The target is the endonuclease NucS C-terminal domain-containing protein from Actinomycetes.

Target sequence: MKDGVEAHLQALLAEHVQLLGEGYTLIRREYMTAIGPVDLLCRDERGGCVAVEIKRRGEIDGVEQLTRYLELLNRDSVLAPVKGVFAAQQIKPQARTLATDRGIRCLTLDYDKMRGMDNDEYRLF

Starting binder sequence: NPLLRRLARLYRRYVSAAAHYGKVLAQMGKLAAELKEAGGKDEKLIQMFKLDFMEAQNLFDRMGRLIPKMQRVIRRLMQ

Co-folded model of the target and the binder:
Amino acid sequence: MKDGVEAHLQALLAEHVQLLGEGYTLIRREYMTAIGPVDLLCRDERGGCVAVEIKRRGEIDGVEQLTRYLELLNRDSVLAPVKGVFAAQQIKPQARTLATDRGIRCLTLDYDKMRGMDNDEYRLF
Amino acid sequence: NPLLRRLARLYRRYVSAAAHYGKVLAQMGKLAAELKEAGGKDEKLIQMFKLDFMEAQNLFDRMGRLIPKMQRVIRRLMQ
Repeated sequence: MKDGVEAHLQALLAEHVQLLGEGYTLIRREYMTAIGPVDLLCRDERGGCVAVEIKRRGEIDGVEQLTRYLELLNRDSVLAPVKGVFAAQQIKPQARTLATDRGIRCLTLDYDKMRGMDNDEYRLF
Repeated sequence: NPLLRRLARLYRRYVSAAAHYGKVLAQMGKLAAELKEAGGKDEKLIQMFKLDFMEAQNLFDRMGRLIPKMQRVIRRLMQ
């Protein structure tokens, strides 16, 4: 179960999908699989599918969860090949190493900056 | 100058979304034609079309949210 900040990070990243990479688009938030919903399912700039796991604190268990999603999603011939992005405010060194070893890209999220993007309430000119 | 940088960022996001939207619509048209040739009974083609439809909805909604943001920046630049 996601806390309020983690849920907000998901919504913000979905709104600003270019933070994942130039040319990325969103297919769906909470894409349902047999083992539960994937936080975001996207397409990269070449049209390939990308599964995103979002955490406040990026620990090994989050990488393992994303790994299980990737194994399942890559069995679907319509979606495969599916790449992974592990996105968190803070990514522990052990989690970063594990993700990198498995070909999963890490993305550090700046919650304060993301909250301020295109939000008139936080424009300080 | 900060307002010009903001407008440029919003414009680039809008143009990018519009370009992707056009590509997704073209893909949906191709899938629709393929599905017609399959007699409307191809589960993989239907799934592919549904995925494209979700993507297109997101892009359309994003473009709709960007327009008023750009309008507000333009109004500020003219003051």

All structures and outcomes here come from computer prediction, and none has been measured in an experiment.

The first design changes M to R at position 54 of the starting binder, where the methionine rests against target I27 and R28. Is predicted binding better after this edit, or not? It is far worse, and the binder can no longer be placed reliably on the target. Arginine probably fails because it brings charge to a nonpolar contact, beside the already positive R28.

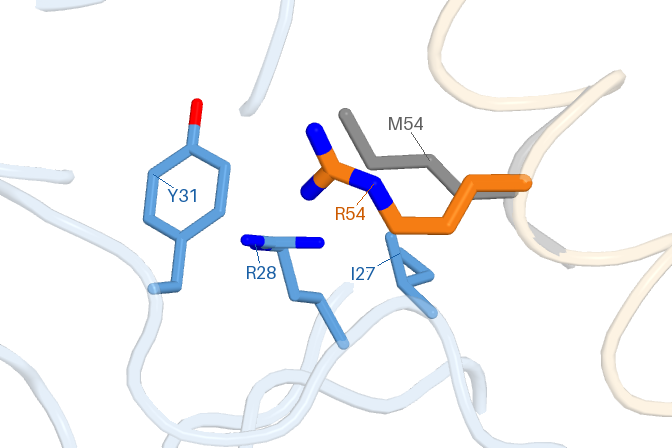
M to R at position 54, overlaid on the earlier pose, with the old side chain gray, the new one orange and target I27, R28 and Y31 blue. Only one of the repeated predictions is pictured each time, with dashes for its possible hydrogen bonds; some don't hold up in repeat predictions, and the text doesn't count them.

Binder Q47 lies against target V78. What is the expected effect of Q to L at position 47? Essentially none, so the starting binder remains the best design so far. Leucine also touches V78, which suggests that making this contact more hydrophobic adds little.

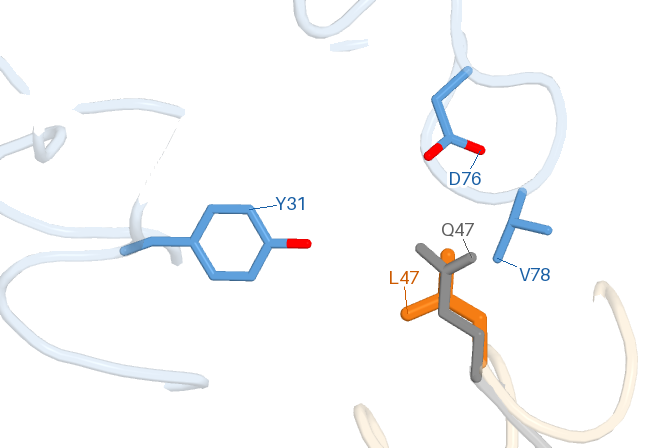
Q to L at position 47, with target Y31, D76 and V78.

Binder V73, in the second helix, has no lasting contact with the target. What is the predicted effect of V to R at position 73 on binding? Negative, and strongly so. No dependable bound arrangement emerges. There is no lost contact at this position to explain it, though a long, charged side chain may disturb the packing of the binder's own helices.

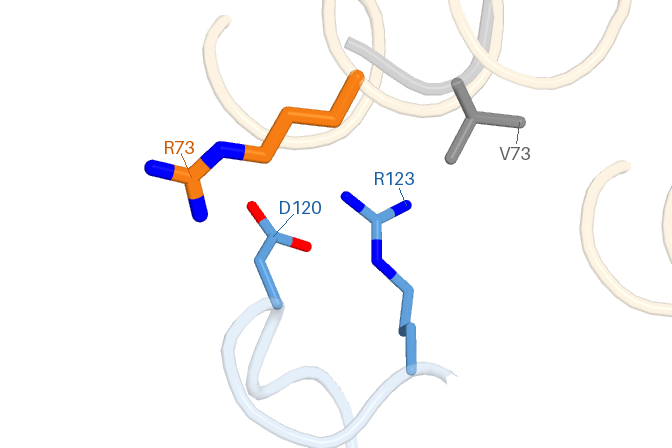
V to R at position 73, overlaid on the earlier pose, with target D120 and R123.

Binder E55 sits against target T25 and R43, with a hydrogen bond to the first and a salt bridge to the second. Compared with the best design so far, does E to K at position 55 improve predicted binding? No, it declines sharply, and the binder's placement becomes uncertain. Reversing the charge likely turns attraction to R43 into repulsion.

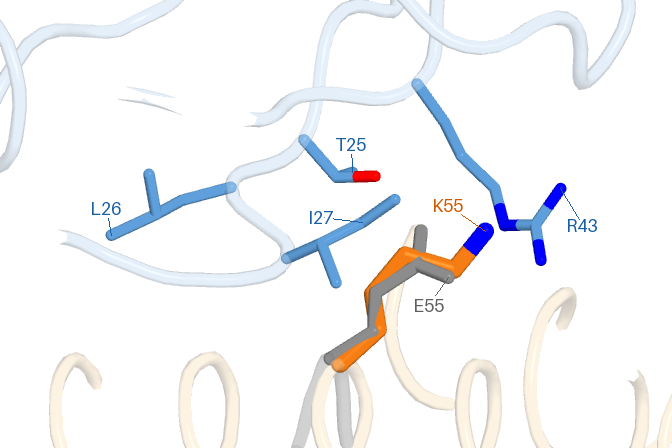
E to K at position 55, with target T25, L26, I27 and R43.

Binder R76 lies near another positive side chain, target R123. Is modelled binding better after R to Q at position 76? It is about the same, and the edit is not kept. Glutamine removes the pairing of like charges but makes no consistent target contact, so that repulsion probably costs little.

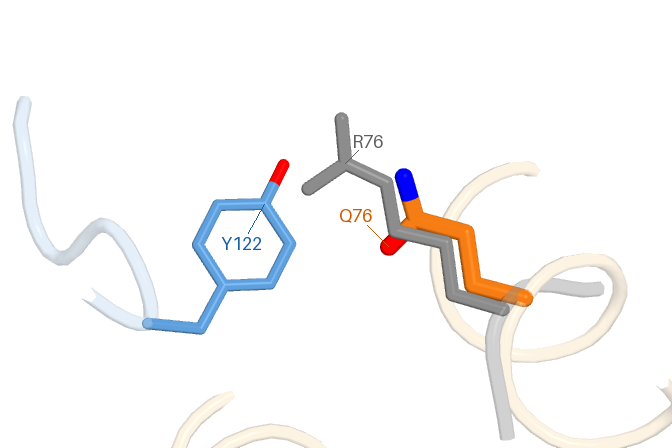
R to Q at position 76, with the old binder overlaid on the new pose and target Y122 drawn.

Binder L10, in the first helix, makes no regular contact with the target. What should L to R at position 10 do to binding? It is expected to have no real effect. The arginine forms a salt bridge with target D120, but the gain may be offset by the cost of drawing both charges away from water.

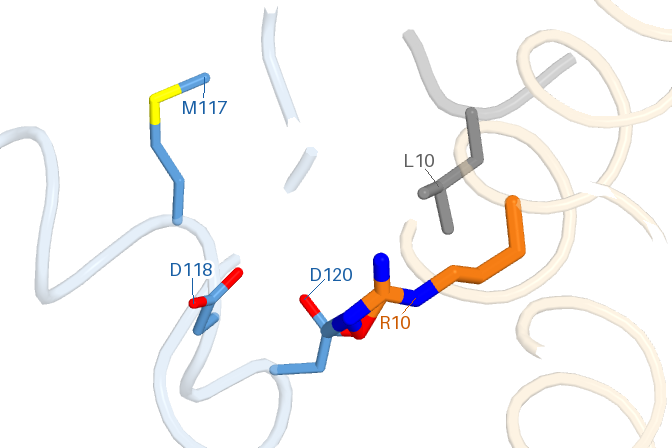
L to R at position 10, with target M117, D118 and D120.

Another design replaces the same leucine, with L to Q at position 10. Is the predicted effect positive, negative or neutral? Neutral, and leucine stays. Glutamine only grazes target E121, while binder R6 gains a hydrogen bond to the backbone of target D120. With nonpolar, charged and neutral polar residues faring alike, this position appears tolerant.

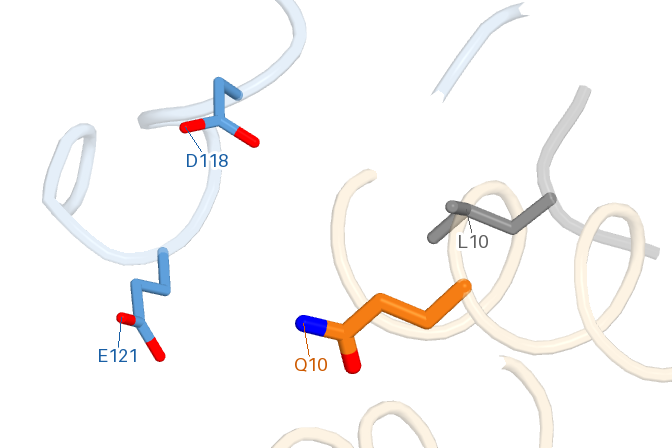
L to Q at position 10, with target D118 and E121.

E to N at position 55 puts a shorter, uncharged residue in place of the glutamate that bonds to target T25 and R43. Does computed binding improve on the best design so far? No, it falls steeply, leaving no reliable placement for the binder. Since asparagine and lysine both fare badly, the likely common cause is the loss of glutamate's negative charge and its bonds to those target residues.

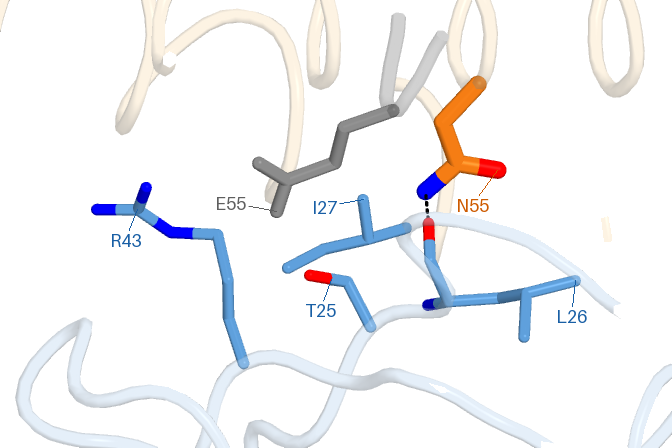
E to N at position 55, with target T25, L26, I27 and R43.

Q to R at position 47 replaces the glutamine that touches target V78. Is predicted binding better, or not? Better, yes, and this becomes the best design so far. Arginine keeps the V78 contact and adds a salt bridge to target D76. Leucine offers only the packing and changes little, so the added charge pair is the likely source of the gain.

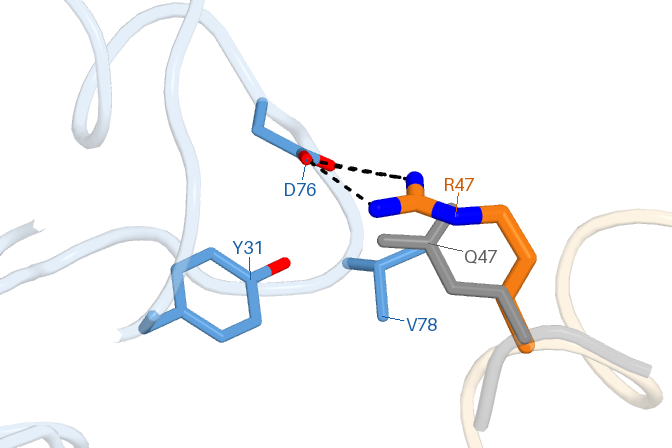
Q to R at position 47, with target Y31, D76 and V78.

In the design carrying R47, binder R62 only brushes target E15 and Q18. What is the expected effect of R to L at position 62? It is expected to enhance binding, and the edit is carried forward. Leucine itself hardly meets E15, but binder R13 gains a hydrogen bond to that residue's backbone and binder K69 a salt bridge to its side chain. The benefit may be indirect, with the smaller residue letting others settle around E15.

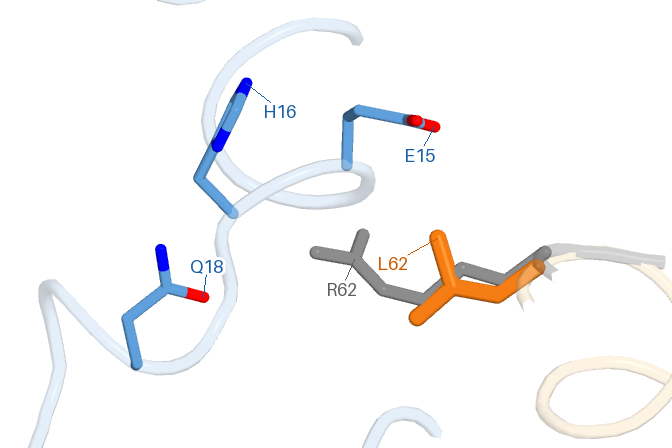
R to L at position 62, with target E15, H16 and Q18.

Binder N58 touches target L26 and forms hydrogen bonds to the backbone of L26 and I27, in a target strand. How does N to S at position 58 affect predicted binding? Positively, so this edit is kept too. Serine retains the L26 contact and the bond to I27, but not the bond to L26. Binder K44, L51 and M54 gain packing against target S77, I27 and Y31 respectively, while binder E55 loses its packing against target T25. The shorter side chain plausibly lets the helix fit more snugly.

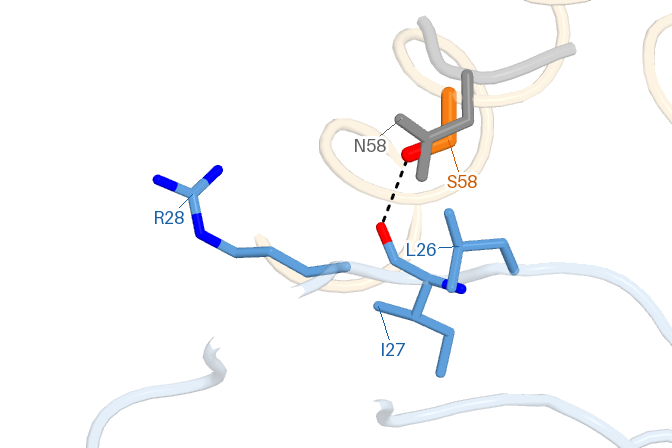
N to S at position 58, with target L26, I27 and R28.

Binder R12 has no persistent partner on the target. Against the best design so far, does R to K at position 12 improve modelled binding? No, the two are on a par, and arginine stays. Lysine finds no partner either, and exchanging positive residues away from the interface presumably alters little.

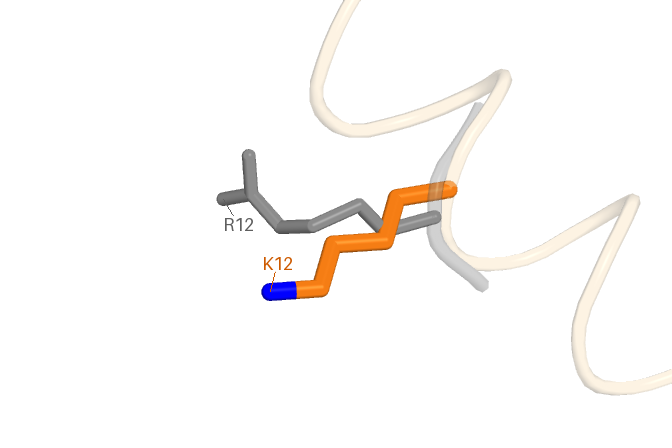
R to K at position 12, with no target residue near enough to draw.

Binder F53 also lacks a stable target contact. Is predicted binding better after F to K at position 53? Yes, and this is now the best design so far. Lysine does not engage the target either, so the contacts do not explain the gain. One possibility is that a charged residue suits this spot on the helix better than an aromatic ring.

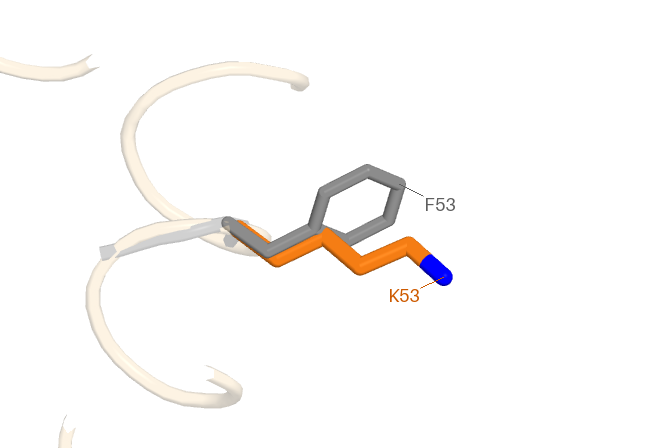
F to K at position 53, with no target residue near enough to draw.

In the best design so far, binder L3 nestles against target L124. What is L to V at position 3 expected to do? It is expected to diminish binding greatly. Valine loses the contact, and the binder shifts so that its V73 meets L124. Binder R13 loses its hydrogen bond and salt bridge to target E15, and binder H20 leaves target G23. Leucine's shape seems to help hold the whole first helix in position.

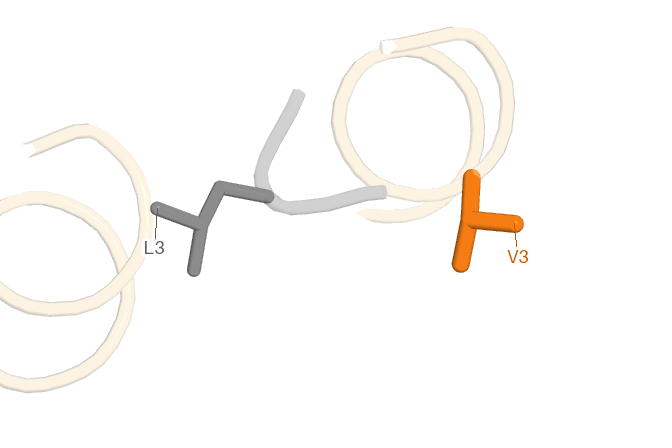
L to V at position 3, with the old binder overlaid on the new pose and no target residue near enough to draw.

Binder R6 lies along target E121 and Y122. What is the predicted effect of R to H at position 6? Negative, by a wide margin. Histidine holds no target contact, and the binder moves, bringing its M70 against target L124. Binder R13 and H20 again lose their hold on target E15 and G23. Histidine probably lacks the reach to anchor this end of the helix.

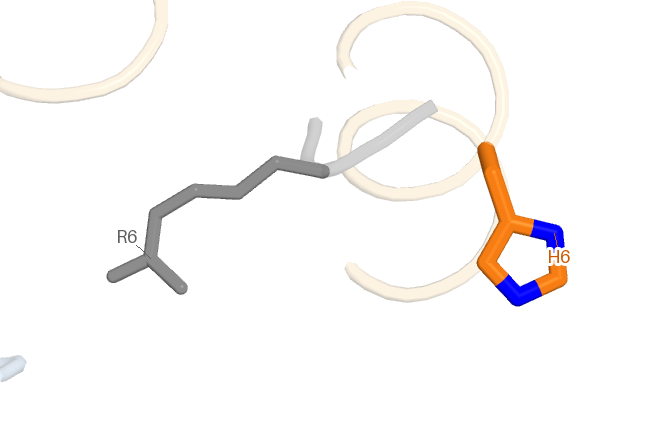
R to H at position 6, with the old binder overlaid on the new pose and no target residue near enough to draw.

Binder D52 forms a salt bridge with target R43. Does D to W at position 52 improve computed binding over the best design so far? No, it is roughly level, and aspartate stays. Tryptophan lies against R43 instead. Either the ring's contact with arginine makes up for the lost salt bridge, or that bridge contributes little.

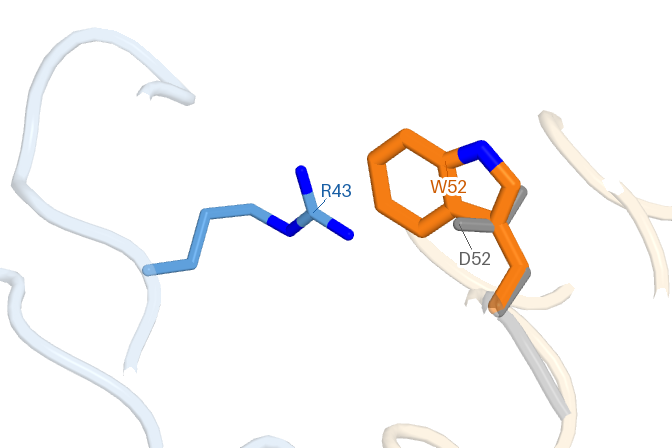
D to W at position 52, with target R43.

L to F at position 3 puts a larger, aromatic residue in place of the leucine touching target L124. Is predicted binding better, or not? It is much worse. Phenylalanine keeps no target contact, and the binder shifts until its M70 and V73 meet L124, again breaking the links from binder R13 and H20 to target E15 and G23. As smaller and larger nonpolar residues both fail here, fit appears to matter beyond hydrophobicity alone.

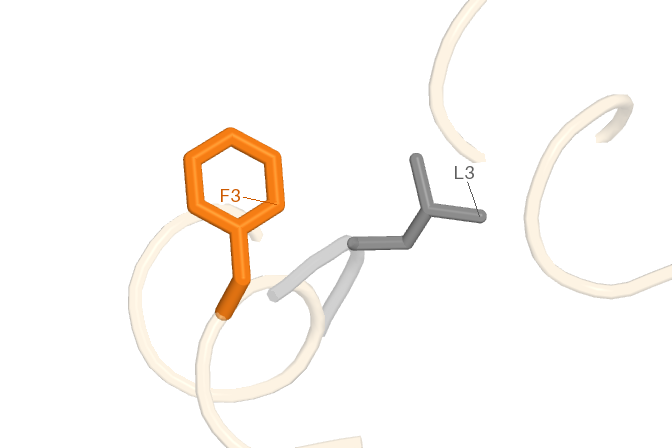
L to F at position 3, with the old binder overlaid on the new pose and no target residue near enough to draw.

The best design overall carries Q to R at position 47, F to K at position 53, N to S at position 58 and R to L at position 62. It is predicted to bind far better than the starting binder, and its interface is modelled with confidence.

Its sequence: NPLLRRLARLYRRYVSAAAHYGKVLAQMGKLAAELKEAGGKDEKLIRMFKLDKMEAQSLFDLMGRLIPKMQRVIRRLMQ

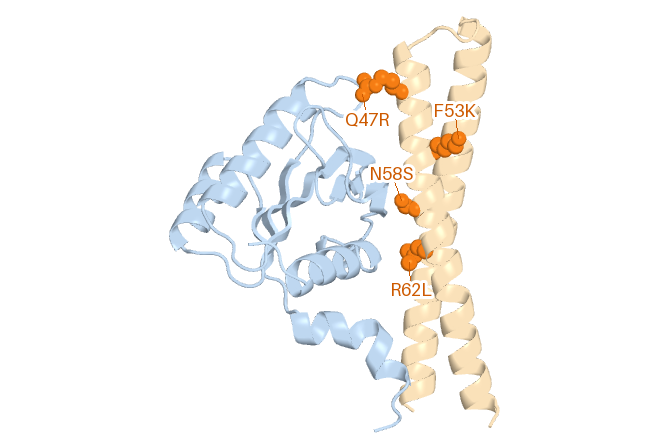
The whole final complex, with the target pale blue, the binder pale orange and the side chains that differ from the start as orange spheres.

The predictions favor a binder whose second helix covers the target strand from T25 to R28 and the loop from D76 to L79. On the strand, that means methionine at binder position 54, a small hydrogen-bonding serine at 58, and glutamate at 55, which also pairs with target R43. On the loop, it means arginine at 47 for target D76, alongside the untested nonpolar contacts of binder M48 and L51.

In the first helix, the predictions favor leucine at 3 against target L124 and arginine at 6 along target E121 and Y122. Leucine at 62 is preferred to arginine, perhaps because it lets binder R13 and K69 join binder R65 around target E15. Lysine at 53 also helps, for no reason the contacts reveal.

Binder positions 10, 12, 52 and 76 tolerate the edits tried. The changes to avoid are arginine at 54 or 73, loss of the acid at 55, a smaller or bulkier residue at 3, and a shorter one such as histidine at 6.